Substitutions in a minibinder against a Lachnospiraceae AraC family transcriptional regulator

Target sequence: MEFDYQNAEFLGSRYSDVTRNVMGHRHKHYELNFMTRGKTKMRLNESVFEYESYDFILIPPMVTHLLYESKYATFDNYVIWFGMKDQHPFTDKIIKLHDYDGEVQFLCSQIYKTYMASGMEKAELINLYLKAVLYHMRDGVILNTRRQLDDTHDLTEQVLKYISENIFRQRLSVKAVADRFSISPEHLSRKFKKDTGENLIQYMNELRIAEAKRLLESQNLTIKEISAGLFYTDPFYFSKSFKKLTGCSPSEYRKKNIK

Starting binder sequence: MRRASIDADRFEELLREFGVDVGNLEPLGVEFIRMEFEGELDYYVELRFRDLDDGTIVSVQGQIEADPDMSLDEVLRAFLREVREEQ

Co-folded model of the target and the binder:
Amino acid sequence: MEFDYQNAEFLGSRYSDVTRNVMGHRHKHYELNFMTRGKTKMRLNESVFEYESYDFILIPPMVTHLLYESKYATFDNYVIWFGMKDQHPFTDKIIKLHDYDGEVQFLCSQIYKTYMASGMEKAELINLYLKAVLYHMRDGVILNTRRQLDDTHDLTEQVLKYISENIFRQRLSVKAVADRFSISPEHLSRKFKKDTGENLIQYMNELRIAEAKRLLESQNLTIKEISAGLFYTDPFYFSKSFKKLTGCSPSEYRKKNIK
Amino acid sequence: MRRASIDADRFEELLREFGVDVGNLEPLGVEFIRMEFEGELDYYVELRFRDLDDGTIVSVQGQIEADPDMSLDEVLRAFLREVREEQ
């Protein structure tokens, strides 16, 4: 029953072009707000939070809201109002999400542009776009709830991304990664293992050995140079790790795979 | 259609008629969006002003329930009454 969007009905839309709003307001219809450009604070009843480009929010009926508390804040947003037919509420919760792939931005733009071009003449099409946005909100709530219950999930994804971006550019230790995220190396190692099923040091070595394979397939670098370029302290350790993970020495691998 | 407006001159007249003092704000107009849902009529109302101190555009926004036979002037009057009562 909650997050059932089938009874949603579009009522109206605008695109914000004001320099500043001076008062908060509330109303009996749902409001969907999508920030296309800018950054400001949003007040919802008595709470204040950050609101920036590609954030979007569902405001249930009668929640007092104001996007702007500063005389000079500038931003652009889509505003979309809708009702829920037959007393089937969508939710009573304020929902704030971020649009990572631009799908919600696109749908909000189509709602607004179709409304401006055709008014309510194309209400059926506008309602299909609206329901698609609400579908994305339901999915985003499920994902966001999962992240809140497993707060370590976001950290581990950030760690994986950080490692992938830096491991070939600098000497990257478990301690350096832990320091970047303000946690102990022991905490990071346990959390990484819990979330991914892999040992962190092993994972980092697997990345280095995969790159070593690629470098070995060319004739541009000696094995010693490859070892040093991947930040191994000596070539013997590199060769031992390579053989353990691949089943053969770097030299043997090069002979097999040079073309 | 569903969108309508009151121009700056008429907005200024209605502010005087209703006894609303806007200080150093220059009335620019009112925008309306008519919304019908399950037999009830509501308007989105946006009052627009120029702040004469710095030239910026200032707005006061909200929604108000209306009867189908109300004129836009009457809708504006009802909206202004509600804005005052919330202060």

All structures were modelled, and whether a substitution strengthened, weakened or maintained binding was decided by computation rather than measurement.

1. The first design combined E40D, Y44F, S59E and Q63F in binder strands 3 and 4. Originally, E40 formed a salt bridge with target K28, Y44 lay against R14 and W81, S59 hydrogen-bonded to R20, N21 and V22, and Q63 touched H27. Predicted affinity was essentially unchanged, and the parent was retained. D40 kept the salt bridge and F63 reached target H29 and W81, but E59 lost the serine's hydrogen bonds, so gains and losses may have cancelled.

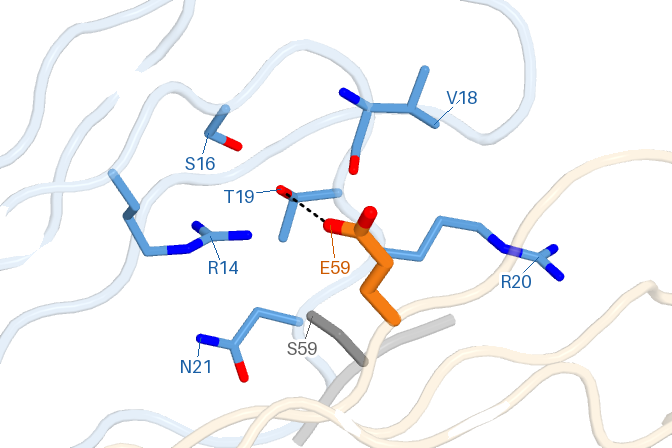
S59E near target R14, V18, R20 and N21, with the old side chain in gray, the new one in orange and target residues in blue. Here and below, any dashes link polar atoms that lie close in one sampled model; only those that persist from model to model count as bonds in the text.

2. R34E, Y44F, V58S and Q61H came next. Binder R34 only grazed target L11, Y44 hydrogen-bonded to R14, V58 rested on V22, and Q61 engaged N21 and H25. The design ranked level with the parent and was not kept. F44 still covered target R14 and W81, suggesting that the ring mattered more than the hydroxyl, while H61 took over the V22 contact that S58 gave up.

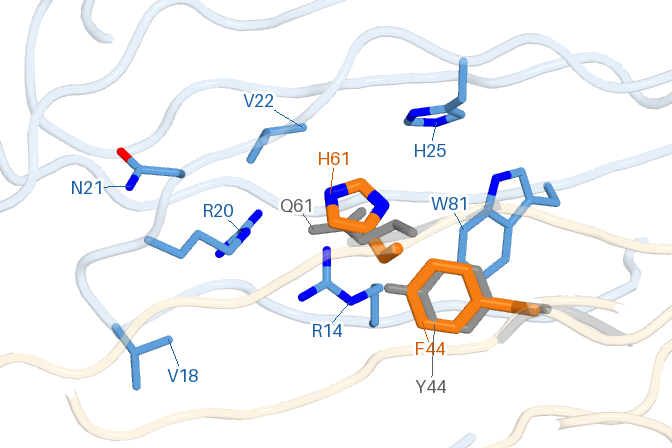
Q61H and Y44F with target R14, N21, V22, H25 and W81.

3. R48D reversed a charge in binder strand 3, where the arginine paired with target D17 but also sat near the like-charged R14. The substitution was predicted to be tolerated, and the parent stood. D48 made no lasting target contact; losing an attraction and a repulsion together plausibly had little net effect.

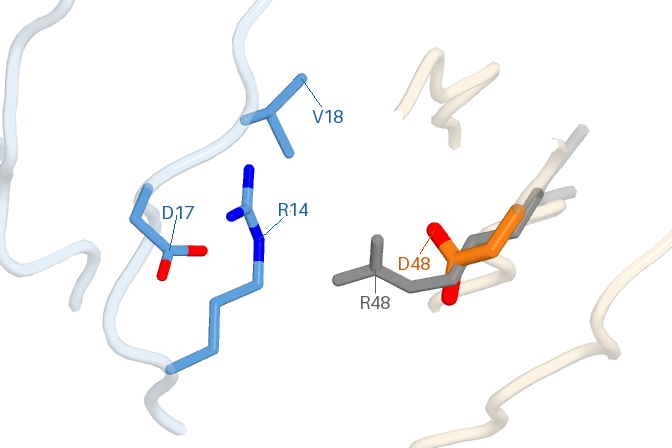
R48D beside target R14, D17 and V18.

4. Q61G removed the strand 4 side chain that hydrogen-bonded to target N21 and leaned on H25. Computed binding held steady, leaving the parent in place. Glycine scarcely reached either residue, which implied that the glutamine had contributed little.

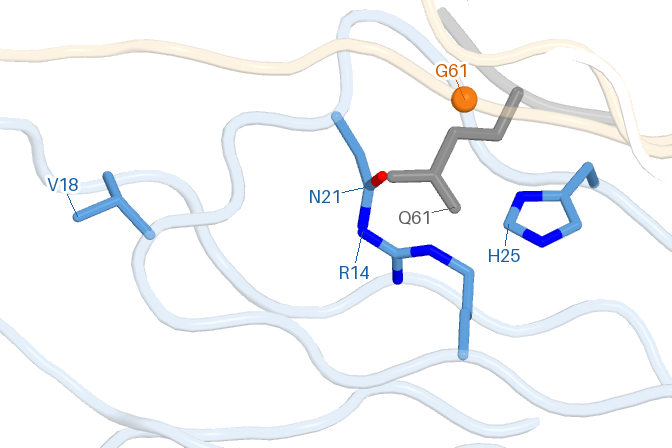
Q61G near target N21 and H25.

5. F37Y added a hydroxyl to the strand 2 ring nestled among target E9, L11, H29, G83, M84 and K85. Predicted affinity was lower, and the substitution was discarded. Y37 gained a hydrogen bond to the target's M84 backbone but lost E9 and K85. Accommodating the hydroxyl probably shifted the ring from a better fit.

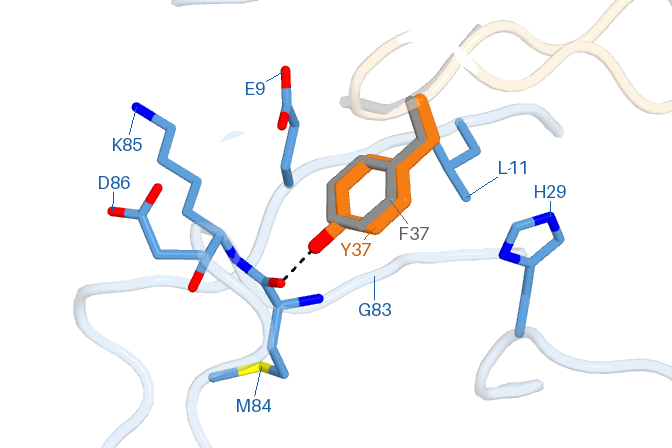
F37Y among target E9, L11, H29, G83, M84 and K85.

6. F37Y was then joined by E38H, D51Y and Q63N. Next to F37, binder loop residue E38 contacted target K85 and the D86 backbone; D51 paired with R20, and Q63 touched H27. This design ranked lower and was dropped. H38 bonded to the target backbone at M84 and K85, and N63 stayed on H27, but Y51 lost the salt bridge and Y37 lost E9, H29 and K85. The tyrosine at 37 could have sufficed to explain the decline.

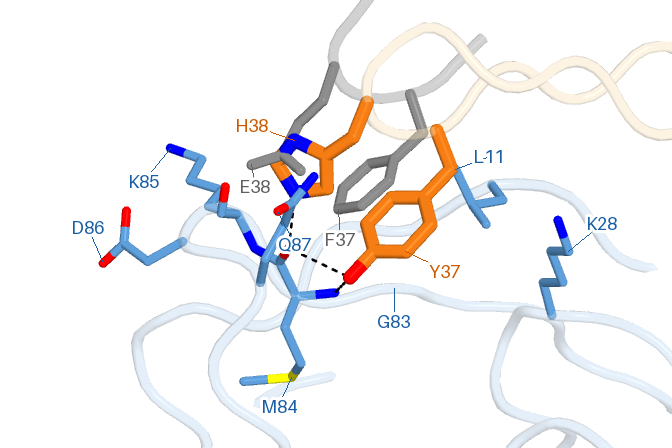
F37Y and E38H with target L11, G83, M84, K85, D86 and Q87.

7. S59Y enlarged a strand 4 residue that hydrogen-bonded to target N21 and paired backbone to backbone with R20 and V22. Predicted affinity stayed about the same, so the parent remained. Y59 kept the backbone bond to target R20 and lay against V18, perhaps offsetting the bonds it lost.

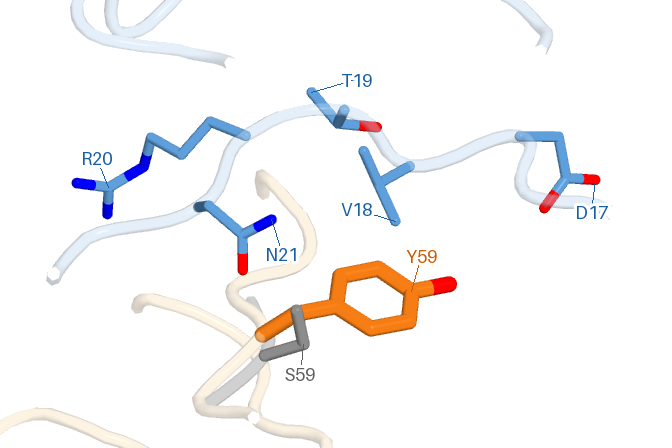
S59Y alongside target V18, R20 and N21.

8. This design carried F37V, R48V, V58I and V83K. Binder F37 occupied the site around target L11 and M84, R48 paired with D17, V58 touched V22, and V83, in helix 2, touched M23. The combination was predicted to be severely damaging and was rejected. No reliable bound arrangement emerged, so contacts could not explain the result. Shrinking the ring at 37 and putting a charge beside target M23 were both plausible causes.

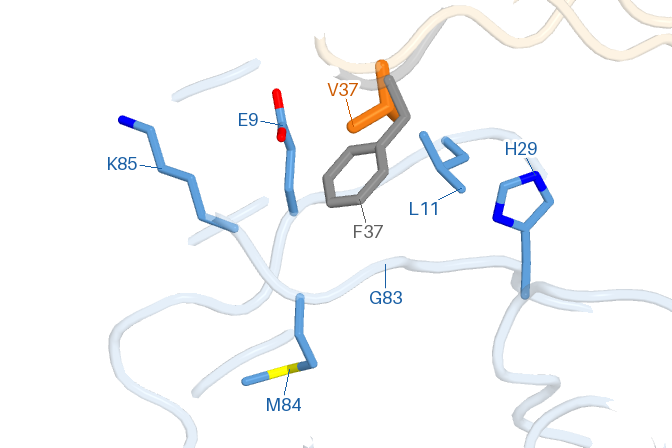
F37V with target E9, L11, H29, G83, M84 and K85.

9. M35F, F37N, E46Q and I57S were introduced together. Binder M35 lay against target L11 and W81, F37 filled the neighbouring site, E46 formed a salt bridge with R14, and I57 bonded to the R20 backbone. Computed binding went down sharply, and the parent was kept. The complex could not be modelled with confidence. The loss of the ring at 37, shared with design 8, was a likely contributor, although neither design isolated it.

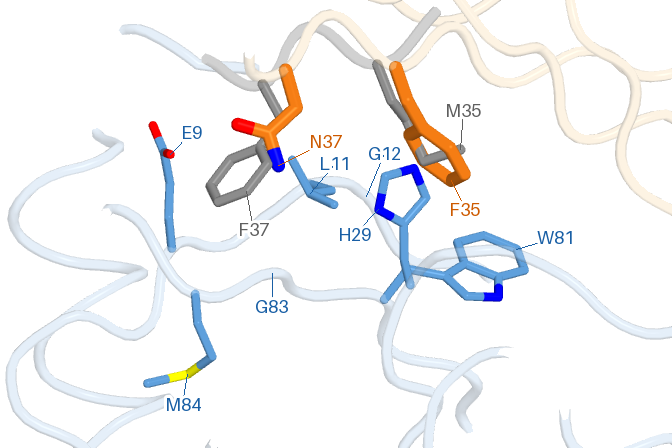
F37N and M35F near target L11, H29, W81, G83 and M84.

10. The next set was I33V, D42E, Y44W and R48E. Binder I33 touched target W81, D42 engaged K28 and H29, Y44 covered R14 and W81, and R48 paired with D17. The design ranked below the parent and went no further. V33, E42 and W44 kept their partners, while E48 had none, like the tolerated D48. Binder E38 and V83 slipped from target K85 and M23, but the contacts pointed to no single cause.

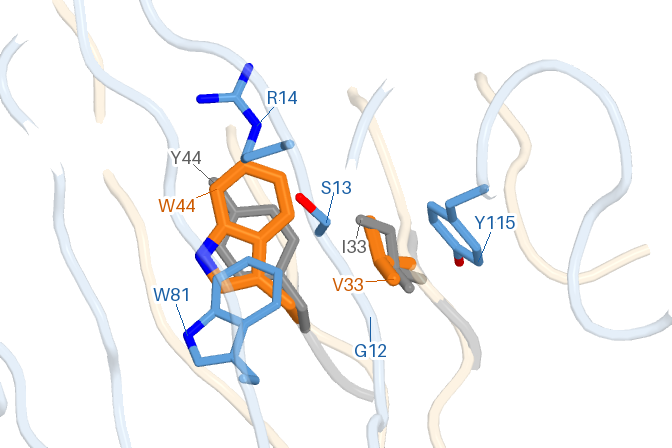
Y44W and I33V beside target R14 and W81.

11. Q61E replaced the strand 4 amide, which contacted target N21 and H25, with a carboxylate of similar shape. Predicted affinity was higher, and this design became the parent. E61 kept the same contacts. Since glycine had made no difference here, the benefit probably came from the negative charge, near the target's R14 and R20.

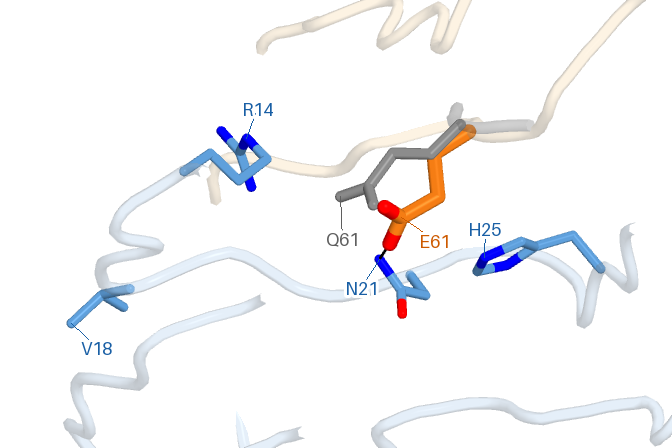
Q61E with target R14, V18, N21 and H25.

12. M35H altered the strand 2 methionine resting on target L11 and W81. Computed binding went down, and methionine was retained. H35 touched both residues, but a polar, rigid ring was presumably less suited to this hydrophobic surface. The binder's I57 also switched its backbone bond from target R20 to T19.

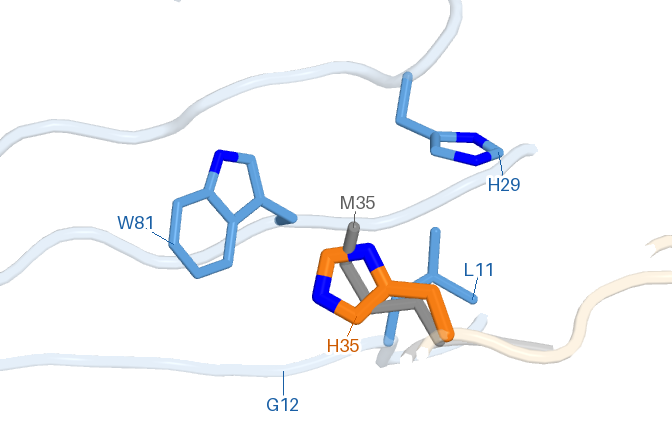
M35H against target L11, H29 and W81.

13. E40Y, D42N, Y44F and S59A were made together. Binder E40 and D42 both formed salt bridges with target K28, Y44 lay against R14 and W81, and S59 bonded to R20, N21 and V22. The design ranked higher, and all four substitutions were carried forward. Y40 lay along target K28 and H29 and hydrogen-bonded to both, N42 touched H29, and F44 kept its partners. A59 paired with the T19 and N21 backbone, a shifted strand register in which binder I57 met target V18 and binder V58 met Y72. Broader packing may have outweighed the lost salt bridges, though no substitution could be credited alone.

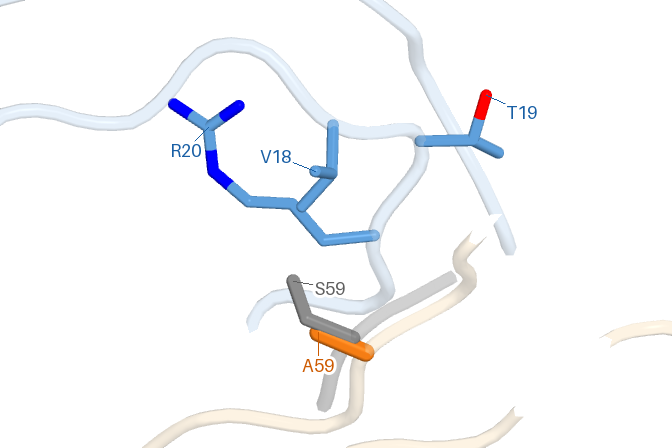
S59A near target V18, T19 and R20, with the old binder laid onto the new pose.

14. M35L was paired with Q63A. In the parent, M35 contacted target L11, H29 and W81, while Q63 touched H25 and hydrogen-bonded to H27 and H29. The pair was predicted to be advantageous and gave the new parent. L35 kept the methionine's partners, A63 retained only H25, and binder N42 replaced Y40 in hydrogen-bonding to H29. Leucine may have fitted the hydrophobic patch better, or alanine may have relieved crowding among the histidines; the two effects were not separated.

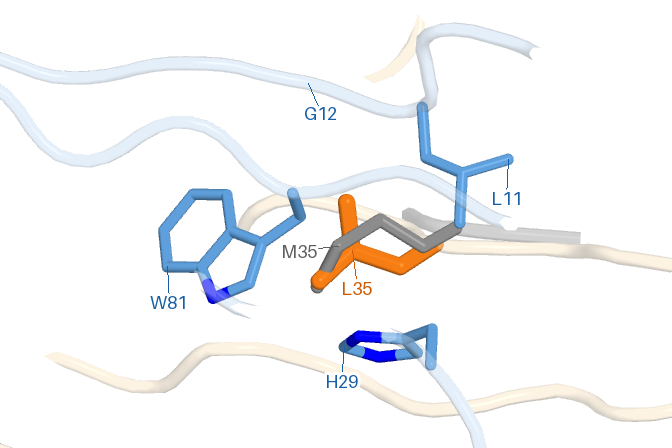
M35L with target L11, H29 and W81.

15. M1Q, Y40Q, F44Y and I57Q followed. Binder M1 had no consistent partner, Y40 spanned target H27, K28 and H29, F44 covered R14 and W81, and I57 rested on V18. Predicted affinity was lower, so the parent stayed. Q1 remained unengaged and Y44 kept the ring contacts, but Q40 held only K28 and Q57 hardly reached V18. Binder F37 also lost target E9 and K85. Reduced packing was the likely cost.

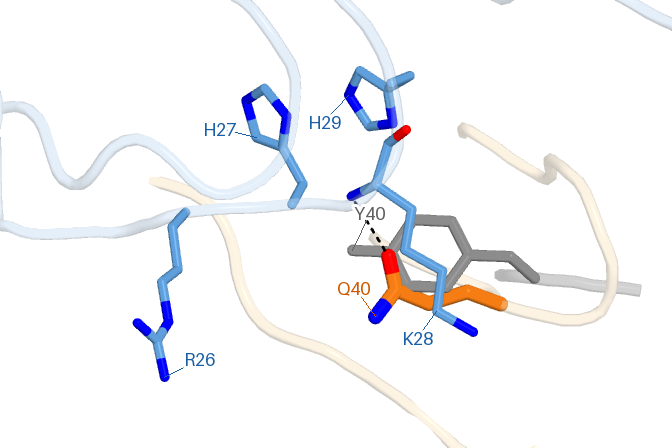
Y40Q beside target H27, K28 and H29.

16. I57T and V60I changed strand 4 residues that touched target V18 and M23, respectively. Both together were predicted to be tolerated, without displacing the parent. Each new residue kept its partner, suggesting some latitude among β-branched side chains here.

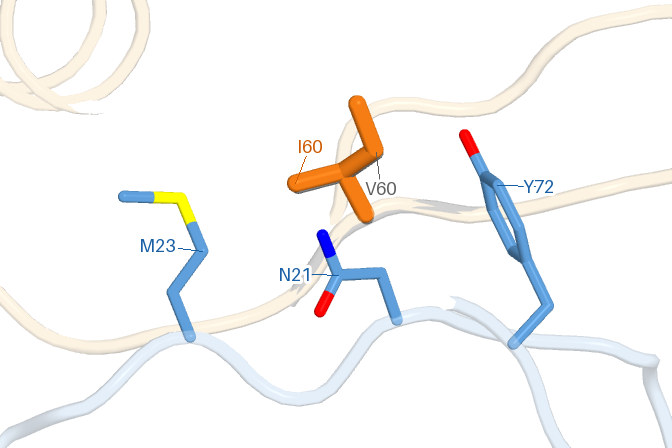
V60I near target N21, M23 and Y72.

Design 14 was the best overall and ranked far above the starting binder. It carried M35L, E40Y, D42N, Y44F, S59A, Q61E and Q63A, and its interface was modelled with confidence.

Final binder sequence: MRRASIDADRFEELLREFGVDVGNLEPLGVEFIRLEFEGYLNYFVELRFRDLDDGTIVAVEGAIEADPDMSLDEVLRAFLREVREEQ

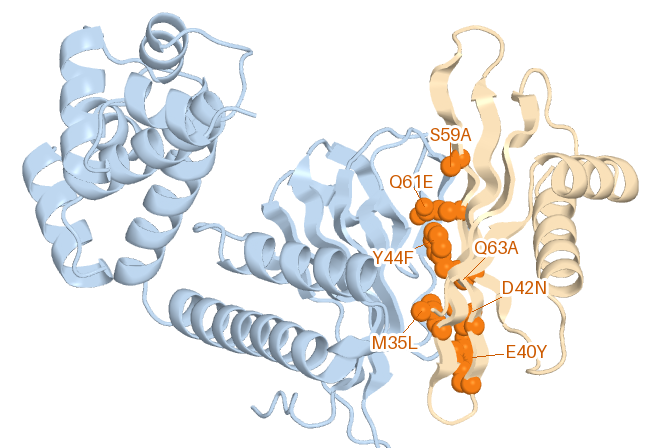
The final complex, with the target in pale blue, the binder in pale orange and side chains that differ from the start as orange spheres.

The predictions favored a hydrophobic binder face over target L11 and W81, built from I33, L35 and F44, with phenylalanine at 37 in the site lined by target E9, L11, G83, M84 and K85. Every design that replaced F37 ranked lower, even with tyrosine alone, and histidine at 35 was also unfavorable.

Along strand 4, the predictions favored backbone pairing with target T19, N21 and M23, and glutamate at 61, which in the final model formed salt bridges with target R14 and R20. Binder E46 also paired with R14, while binder V60, F79 and V83 gathered around target M23. Near target H25 to H29, the preferred combination was tyrosine at 40, asparagine at 42 and alanine at 63, although these were only assessed alongside other substitutions. The K28 salt bridges and the arginine at binder position 48 appeared dispensable. The clearest thing to avoid was trading a well-fitted nonpolar side chain at 35 or 37 for a more polar one, even when it offered a new hydrogen bond.